# Nanobody variants against a helix-turn-helix regulator

The target is a helix-turn-helix transcriptional regulator from Gluconobacter.

Target sequence: MGEALEQLLTAQEVADKLRTTPSNLYRKIKAGKFPAPIQLSIRCVRWRESDVVEWLNNLPTSVPSEADLELA

Starting nanobody, numbered sequentially along the chain: QVQLVESGGGLVQPGGSLRLSCAASGFSIAFHWMTWVRQAPGKGPEWIADIFTDGYIFRDDSTKGRFTISRDNAKNTLYLQMTSLKPEDTALYYCTAEAFGGGGFRPVEKYRGPGTQVTVSS

The predicted pose of the binder on its target:
């Protein structure tokens, strides 16, 4: 495990990295298909980069729905 | 004791307006993902809008121009302002509250109120 500080990403930064939109991310979280952010304070949320990377590494190979195909 | 209680429903004429309230007790809505859902007779539940802990709002396109979700953290209350009501808006309206742990895929807390009936008839 690295000693560097964990990178914390905003919804827009995560969306940019995944080439999608913040609204798509929130839809996926509600569906149980993307990791929820950490709450830093009232009205302030961030994603750990490691949670996003882990999600990518463990992405299932199931038959995609139309919503799943919009991720790209 | 955790509780969500909706109010503000009733009978209204087409074109009318209503403001629904969802009052929470036993927890703070500031740390919960708050949602309005409606269910018409003989239909499955229909999502309307979410307001997330960062203040981001996600709304269904079909009601987007007529329904506005908001919250007042100090009063621990979620709102749905409805305007230009139509007979097809007749449904039971209820709120839900969900809390997630960071990095989690499922809520660690999930609450739902009993709903308030909205009837739009000419």
């Amino acid at each position: 495990m690295g000693e560097a500080l964990e990178q914390l990403l905003t919804a827009q930064e995560v969306a940019d990295k995944l080439r999608t939109t913040p609204s798509n991310l929130y839809r996926k979280i509600k569906a149980g298909k993307f990791p929820a952010p950490i709450q830093l304070s009232i009205r302030c949320v961030r994603w750990r980069e490691s949670d996003v990377v882990e999600w990518l590494n463990n992405l299932p190979t199931s038959v995609p729905s139309e919503a799943d195909l919009e991720l790209a | 004791q955790v509780q969500l209680v909706e109010s503000g429903g009733g009978l209204v004429q087409p074109g009318g307006s209503l403001r629904l309230s969802c009052a929470a007790s036993g927890f703070s809505i500031a740390f919960h993902w708050m949602t309005w859902v409606r269910q018409a007779p003989g239909k499955g539940p229909e999502w309307i809008a979410d307001i997330f802990t960062d203040g981001y709002i996600f709304r269904d396109d079909s009601t987007k121009g007529r329904f506005t979700i908001s919250r007042d953290n100090a009063k621990n209350t979620l709102y749905l302002q409805m305007t230009s009501l139509k007979p097809e808006d007749t449904a039971l309206y209820y709120c839900t509250a969900e809390a997630f742990g960071g990095g989690g895929f499922r809520p660690v807390e999930k609450y739902r109120g009993p709903g308030t009936q909205v009837t739009v008839s000419s």

All structures and binding outcomes here are computed predictions, and none has been measured experimentally.

## CDR2 and the middle of CDR3

What do Phe52Val and Gly102Gln do to the starting binder? Phe52 in CDR2 rests against target Tyr26 and Lys30, while Gly102 in CDR3 only grazes target Ala36, Pro37, Ile38 and Arg48.

Prediction: The mutant is about level with the start by the score and is not kept. Val52 retains only the contact with target Tyr26, Gln102 meets target Ile38, and several other contacts shift. Gains and losses may cancel.

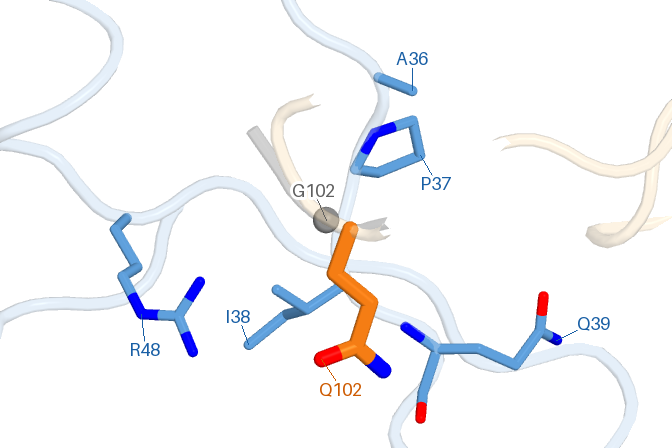
Gly102Gln, with the old residue in gray, the new side chain in orange and target Ala36, Pro37, Ile38, Gln39 and Arg48 in blue. In every panel, a dashed line is a polar contact in that particular model; some don't hold up in repeat predictions, and the text doesn't count them.

How does the binder fare with Asp54Ala and Gly102Val? Asp54 in CDR2 hydrogen-bonds to target Tyr26 and touches target Val45; Gly102 makes only glancing contact.

Prediction: By the score, this pair is inferior to the start. The binder cannot be placed reliably on the target. The missing hydrogen-bonding group or a branched side chain in a glycine-rich loop could be responsible.

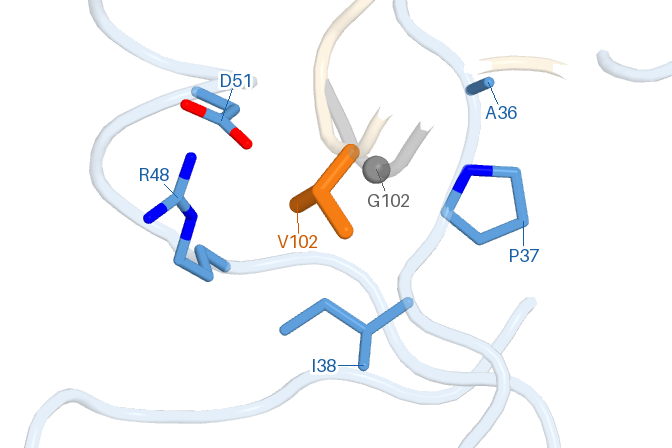
Gly102Val beside target Ala36, Pro37, Ile38, Arg48 and Asp51.

What about two leucines, Phe52Leu and Gly102Leu? They replace the ring against target Tyr26 and Lys30 and the same lightly engaged glycine.

Prediction: The score marks this mutant as far inferior to the start. No dependable bound arrangement emerges, so contacts cannot explain why it differs so much from the valine and glutamine pair.

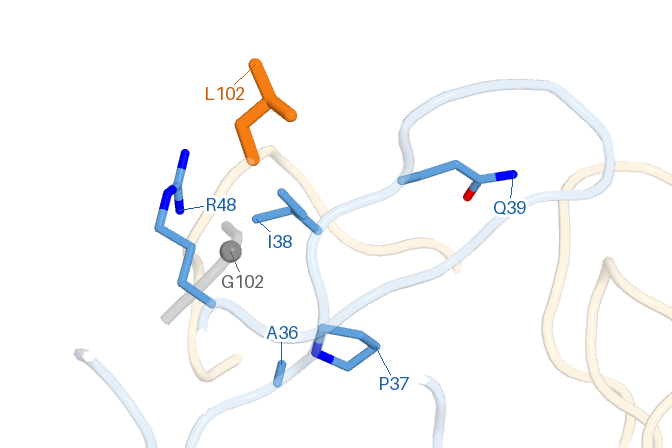
Gly102Leu with target Ala36 through Gln39 and Arg48.

## CDR3 around target Ala36 and Trp55

Does it matter if Phe100Tyr adds a hydroxyl to CDR3? The binder's Phe100 lies against target Ile29 and Ala36.

Prediction: The mutant is superior by the score and becomes the best design so far. Tyr100 has the same partners, so the contacts leave the gain unexplained. A polar tip may suit a partly exposed ring.

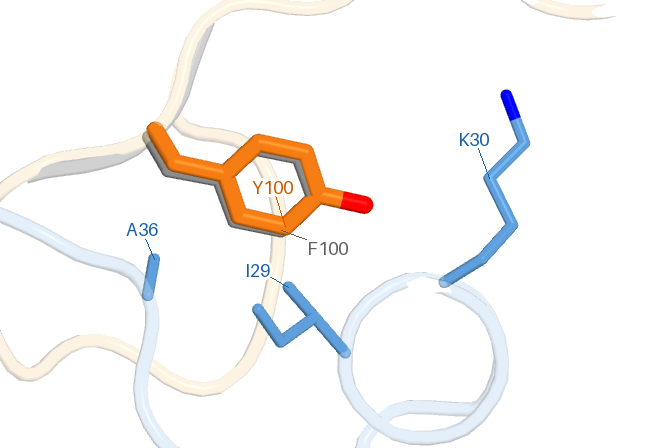
Phe100Tyr beside target Ile29, Lys30 and Ala36.

What follows from Gly104Tyr? The binder's Gly104 forms a backbone-to-backbone hydrogen bond with target Ala36.

Prediction: Against the Tyr100 design, this one is inferior by the score, and glycine stays. The hydrogen bond survives, so the cost may lie in loop shape, since glycine allows backbone angles that are difficult for other residues.

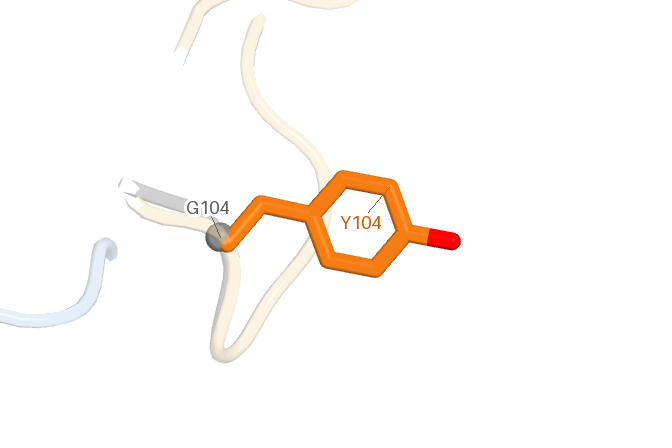
Gly104Tyr, with no target residue near enough to draw.

How do Ala99Arg and Phe105Tyr act together in CDR3? Ala99 has no lasting contact with the target, whereas Phe105 covers the target loop from Gly32 to Pro35 and the helix residue Trp55.

Prediction: The pair is superior by the score, and both substitutions join Tyr100 in the best design so far. Arg99 finds no steady partner, and Tyr105 keeps the patch apart from target Gly32. Elsewhere, binder Ala30 picks up target Ile42, and binder Phe52 renews its contact with target Lys30. Neither substitution can be credited alone.

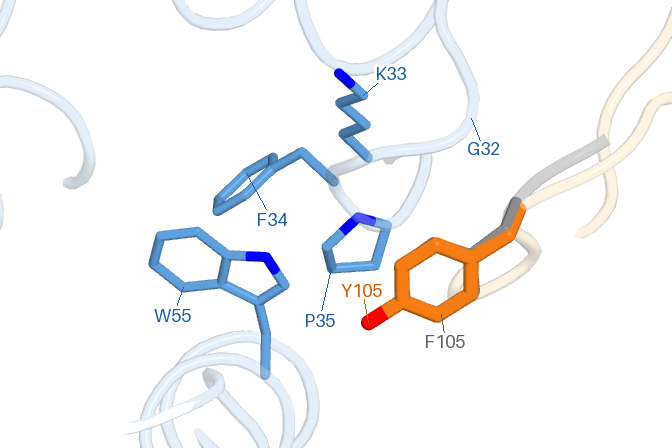
Phe105Tyr with target Gly32, Lys33, Phe34, Pro35 and Trp55.

What happens with Tyr56Ala and Tyr105Thr? Tyr56 in CDR2 leans on target Ser23 and Tyr26, and Tyr105 on target Lys33, Phe34, Pro35 and Trp55.

Prediction: This mutant is inferior by the score and is set aside. Thr105 reaches only target Gly32, while Ala56 still touches target Tyr26. Binder Phe58 shifts from target Arg27 to Ser23 and Tyr26, and binder Phe52 leaves target Lys30. Uncovering the Trp55 patch probably contributes.

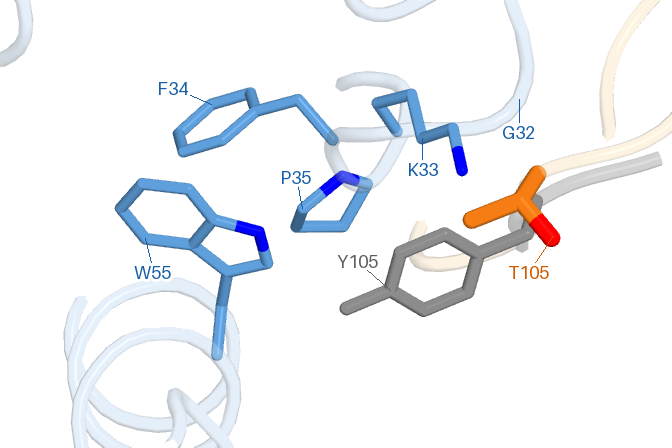
Tyr105Thr beside target Gly32 through Pro35 and Trp55.

What does Tyr105Gln do alone? It puts a flexible amide in place of the binder ring spanning target Lys33 to Pro35 and Trp55.

Prediction: By the score, glutamine is far inferior to tyrosine. Only the contact with target Phe34 remains, which suggests that this surface of aromatic and proline rings needs a broad, flat partner.

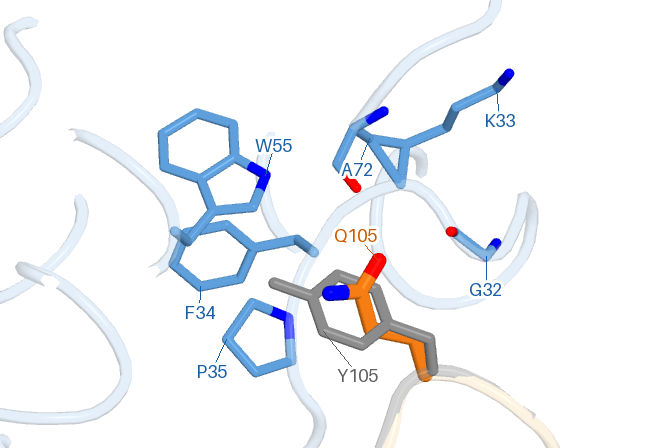
Tyr105Gln with target Gly32 through Pro35, Trp55 and Ala72.

How does CDR3 respond to Gly101Met? The binder's Gly101 just brushes target Ala36 and Pro37.

Prediction: Methionine is superior by the score and is carried forward. It brushes the same residues just as lightly, so direct contact does not account for the result. One possibility is that replacing this glycine limits the loop's flexibility.

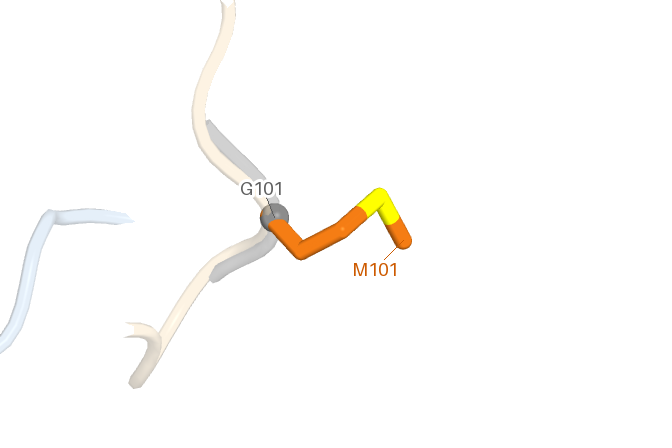
Gly101Met, with no target residue within drawing distance.

## CDR2 around target Tyr26 and Gln39

What is the effect of Thr53Gln with Gly104Leu? Thr53 in CDR2 sits against target Gln39 and hydrogen-bonds to it, and its backbone pairs with that of target Arg43. Gly104 bonds to the backbone of target Ala36.

Prediction: The combination is inferior by the score to the Met101 design. Hydrogen bonds to target Gln39 and Ala36 persist, but the Gln39 packing and Arg43 bond disappear, as does the salt bridge from binder Asp50 to target Lys30. New CDR3 contacts with target Pro37 and Gly32 apparently do not compensate.

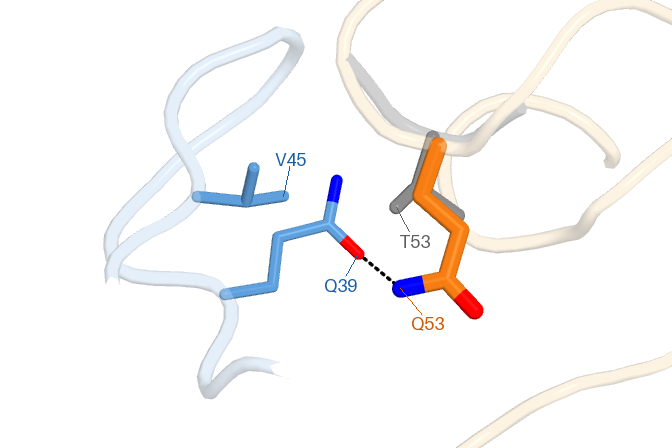
Thr53Gln beside target Gln39 and Val45.

What if Phe52Arg puts a charge into CDR2? The binder's Phe52 lies against Tyr26 and Lys30 on a target helix.

Prediction: Arginine is far inferior by the score, so phenylalanine stays. The modelled complex is too uncertain to supply contacts. A positive charge next to target Lys30 would plausibly be repelled and might disturb that lysine's salt bridge.

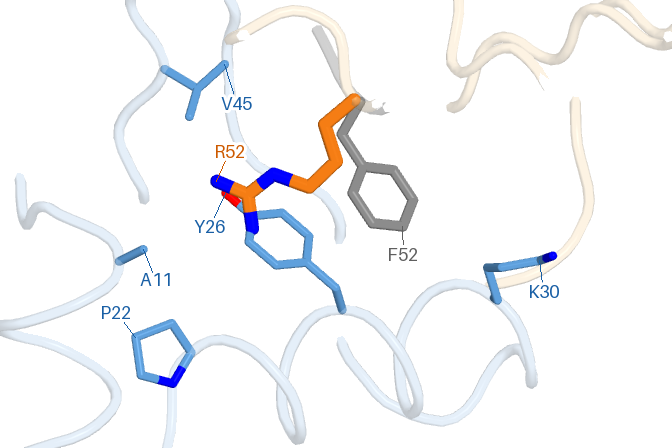
Phe52Arg laid onto the earlier design's pose, with target Ala11, Pro22, Tyr26, Lys30 and Val45.

How do Tyr56Leu and Phe58Leu compare with the CDR2 rings they replace? Tyr56 contacts target Ser23 and Tyr26, and Phe58 contacts target Arg27.

Prediction: Superior by the score, this mutant becomes the best design so far. Leu56 meets target Pro22 and Tyr26, Leu58 meets target Ser23 and Arg27, and binder Asp54 now packs against target Tyr26. The smaller hydrophobic side chains may fit the helix more closely, though their separate shares are unknown.

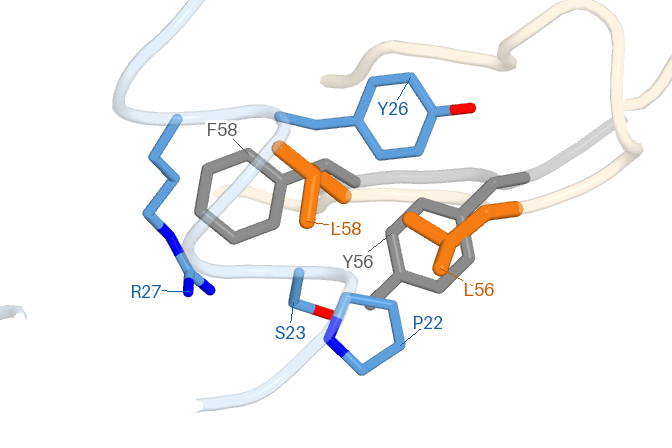
Tyr56Leu and Phe58Leu with target Pro22, Ser23, Tyr26 and Arg27.

## The target's Trp55 patch and Gln39 strand

What comes of Tyr105Asp? The binder's tyrosine still covers target Lys33, Phe34, Pro35 and Trp55.

Prediction: Aspartate is inferior by the score and is not adopted. It touches only target Gly32 and forms no salt bridge with target Lys33. A short, charged side chain seems poorly matched to this largely nonpolar patch.

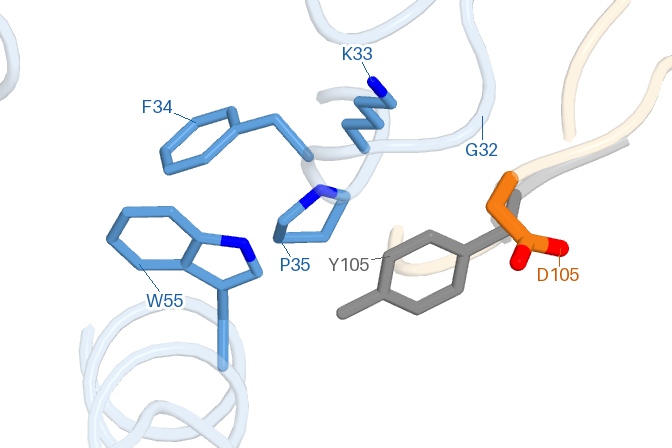
Tyr105Asp beside target Gly32 through Pro35 and Trp55.

Where does Thr53Gln with Gly102Phe rank? Binder Thr53 engages target Gln39 and the Arg43 backbone, while binder Gly102 skims target Ala36 to Ile38, Arg48 and Asp51.

Prediction: The score places it as far inferior to the best design so far. Gln53 keeps the backbone bond and lies against target Gln39 and Val45, but loses its hydrogen bond to Gln39, which now bonds to the backbone of binder Ala30. Phe102 settles against target Pro37, Ile38 and Arg48. The added contact may be outweighed by loop strain or the loss of threonine's fit.

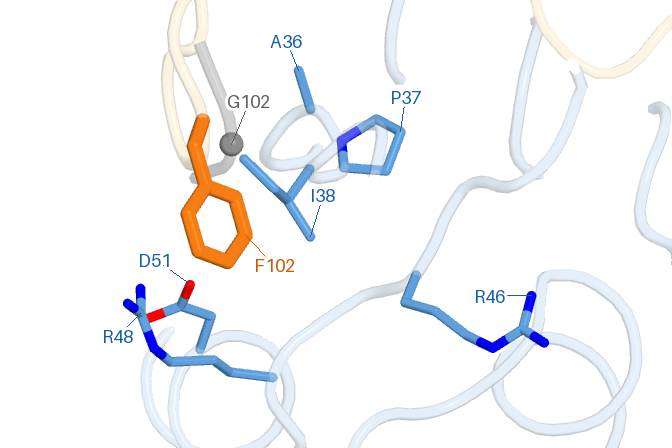
Gly102Phe with target Ala36, Pro37, Ile38, Arg46, Arg48 and Asp51.

What does a different kind of ring do in Tyr105Pro? The binder's Tyr105 reaches across target Lys33 to Pro35 and Trp55.

Prediction: Proline is far inferior by the score. It makes no lasting target contact, and binder Leu56 also loses target Pro22. Proline's ring closes onto its own backbone, so it probably lacks the reach and may bend CDR3.

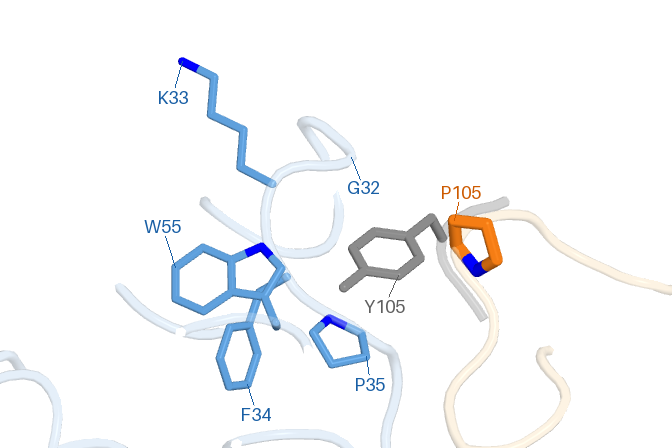
Tyr105Pro with target Gly32 through Pro35 and Trp55.

How does the binder take Thr53Glu and Gly103Gln? Thr53 hydrogen-bonds to target Gln39 and Arg43, and Gly103 pairs its backbone with that of target Ala36.

Prediction: By the score, the mutant is far inferior to the best design so far. Its position on the target is unresolved. A longer, charged residue at 53 or an altered backbone at 103 could each upset those hydrogen bonds.

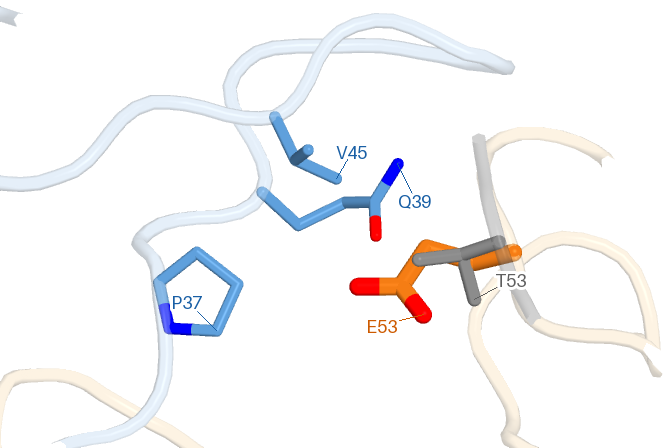
Thr53Glu laid onto the earlier design's pose, with target Pro37, Gln39 and Val45.

What does a hydroxyl do in CDR1, through Phe31Tyr? The binder's Phe31 rests on target Gln39 and Ile42.

Prediction: The two designs are roughly equal by the score, and Phe31 stays. Tyr31 touches the same residues, suggesting that the shared ring does the work.

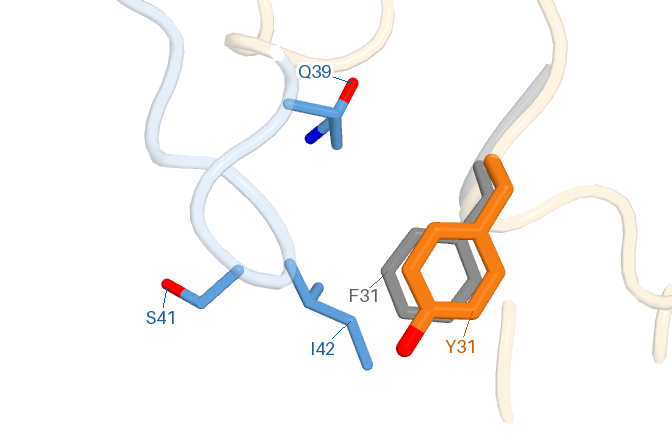
Phe31Tyr beside target Gln39, Ser41 and Ile42.

What results from Phe52Asn with Tyr105Arg? Binder Phe52 contacts target Tyr26 and Lys30, and binder Tyr105 occupies the target's Trp55 patch.

Prediction: This pair is far inferior by the score and is dropped. Asn52 keeps only target Tyr26, and Arg105 touches only target Gly32. Lost aromatic packing at 105 fits the other mutants there, although either substitution could contribute.

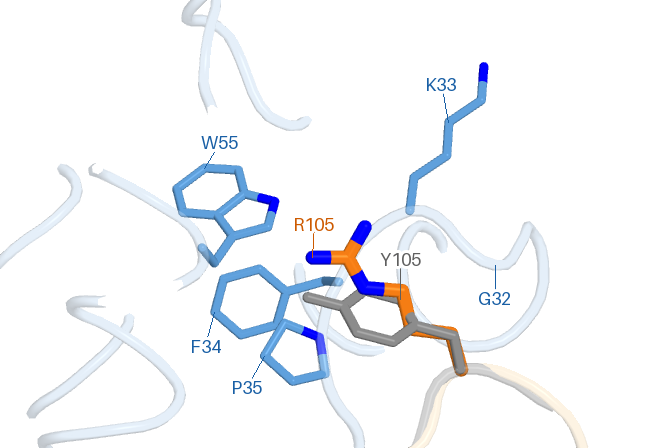
Tyr105Arg with target Gly32 through Pro35 and Trp55.

## The whole interface

The best design overall carries Tyr56Leu, Phe58Leu, Ala99Arg, Phe100Tyr, Gly101Met and Phe105Tyr. It is far superior to the start by the score, and its interface is predicted with confidence.

Final sequence: QVQLVESGGGLVQPGGSLRLSCAASGFSIAFHWMTWVRQAPGKGPEWIADIFTDGLILRDDSTKGRFTISRDNAKNTLYLQMTSLKPEDTALYYCTAERYMGGGYRPVEKYRGPGTQVTVSS

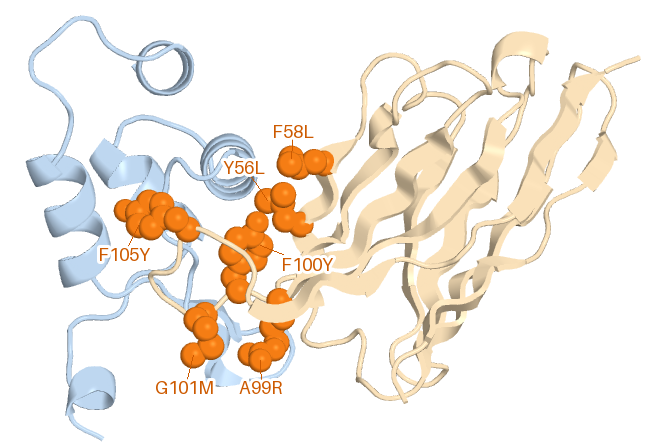
The whole final complex, with the target pale blue, the binder pale orange and side chains that differ from the start as orange spheres.

In CDR3, the predictions favor an aromatic ring at binder position 105, covering target Lys33, Phe34, Pro35 and Trp55, and tyrosine at 100 against target Ile29 and Ala36. They prefer methionine to glycine at 101, but favor leaving Gly103 and Gly104 in place, where their backbones bond to target Ala36.

In CDR2, they favor hydrophobic side chains along the target's Tyr26 helix: phenylalanine at 52 and leucines together at 56 and 58. Short polar residues supply specific links, with binder Asp50, Thr53 and Asp54 meeting target Lys30, Gln39 and Tyr26 respectively. In CDR1, either phenylalanine or tyrosine serves at 31, while Trp33, which is never varied, lies against target Tyr26, Ile29 and Lys30.

The predictions argue most directly against nonaromatic residues at binder position 105, arginine at 52 and a bulky residue at 104. Longer side chains at 53 and hydrophobic ones at 102 also look unfavorable, though that evidence comes only from paired substitutions.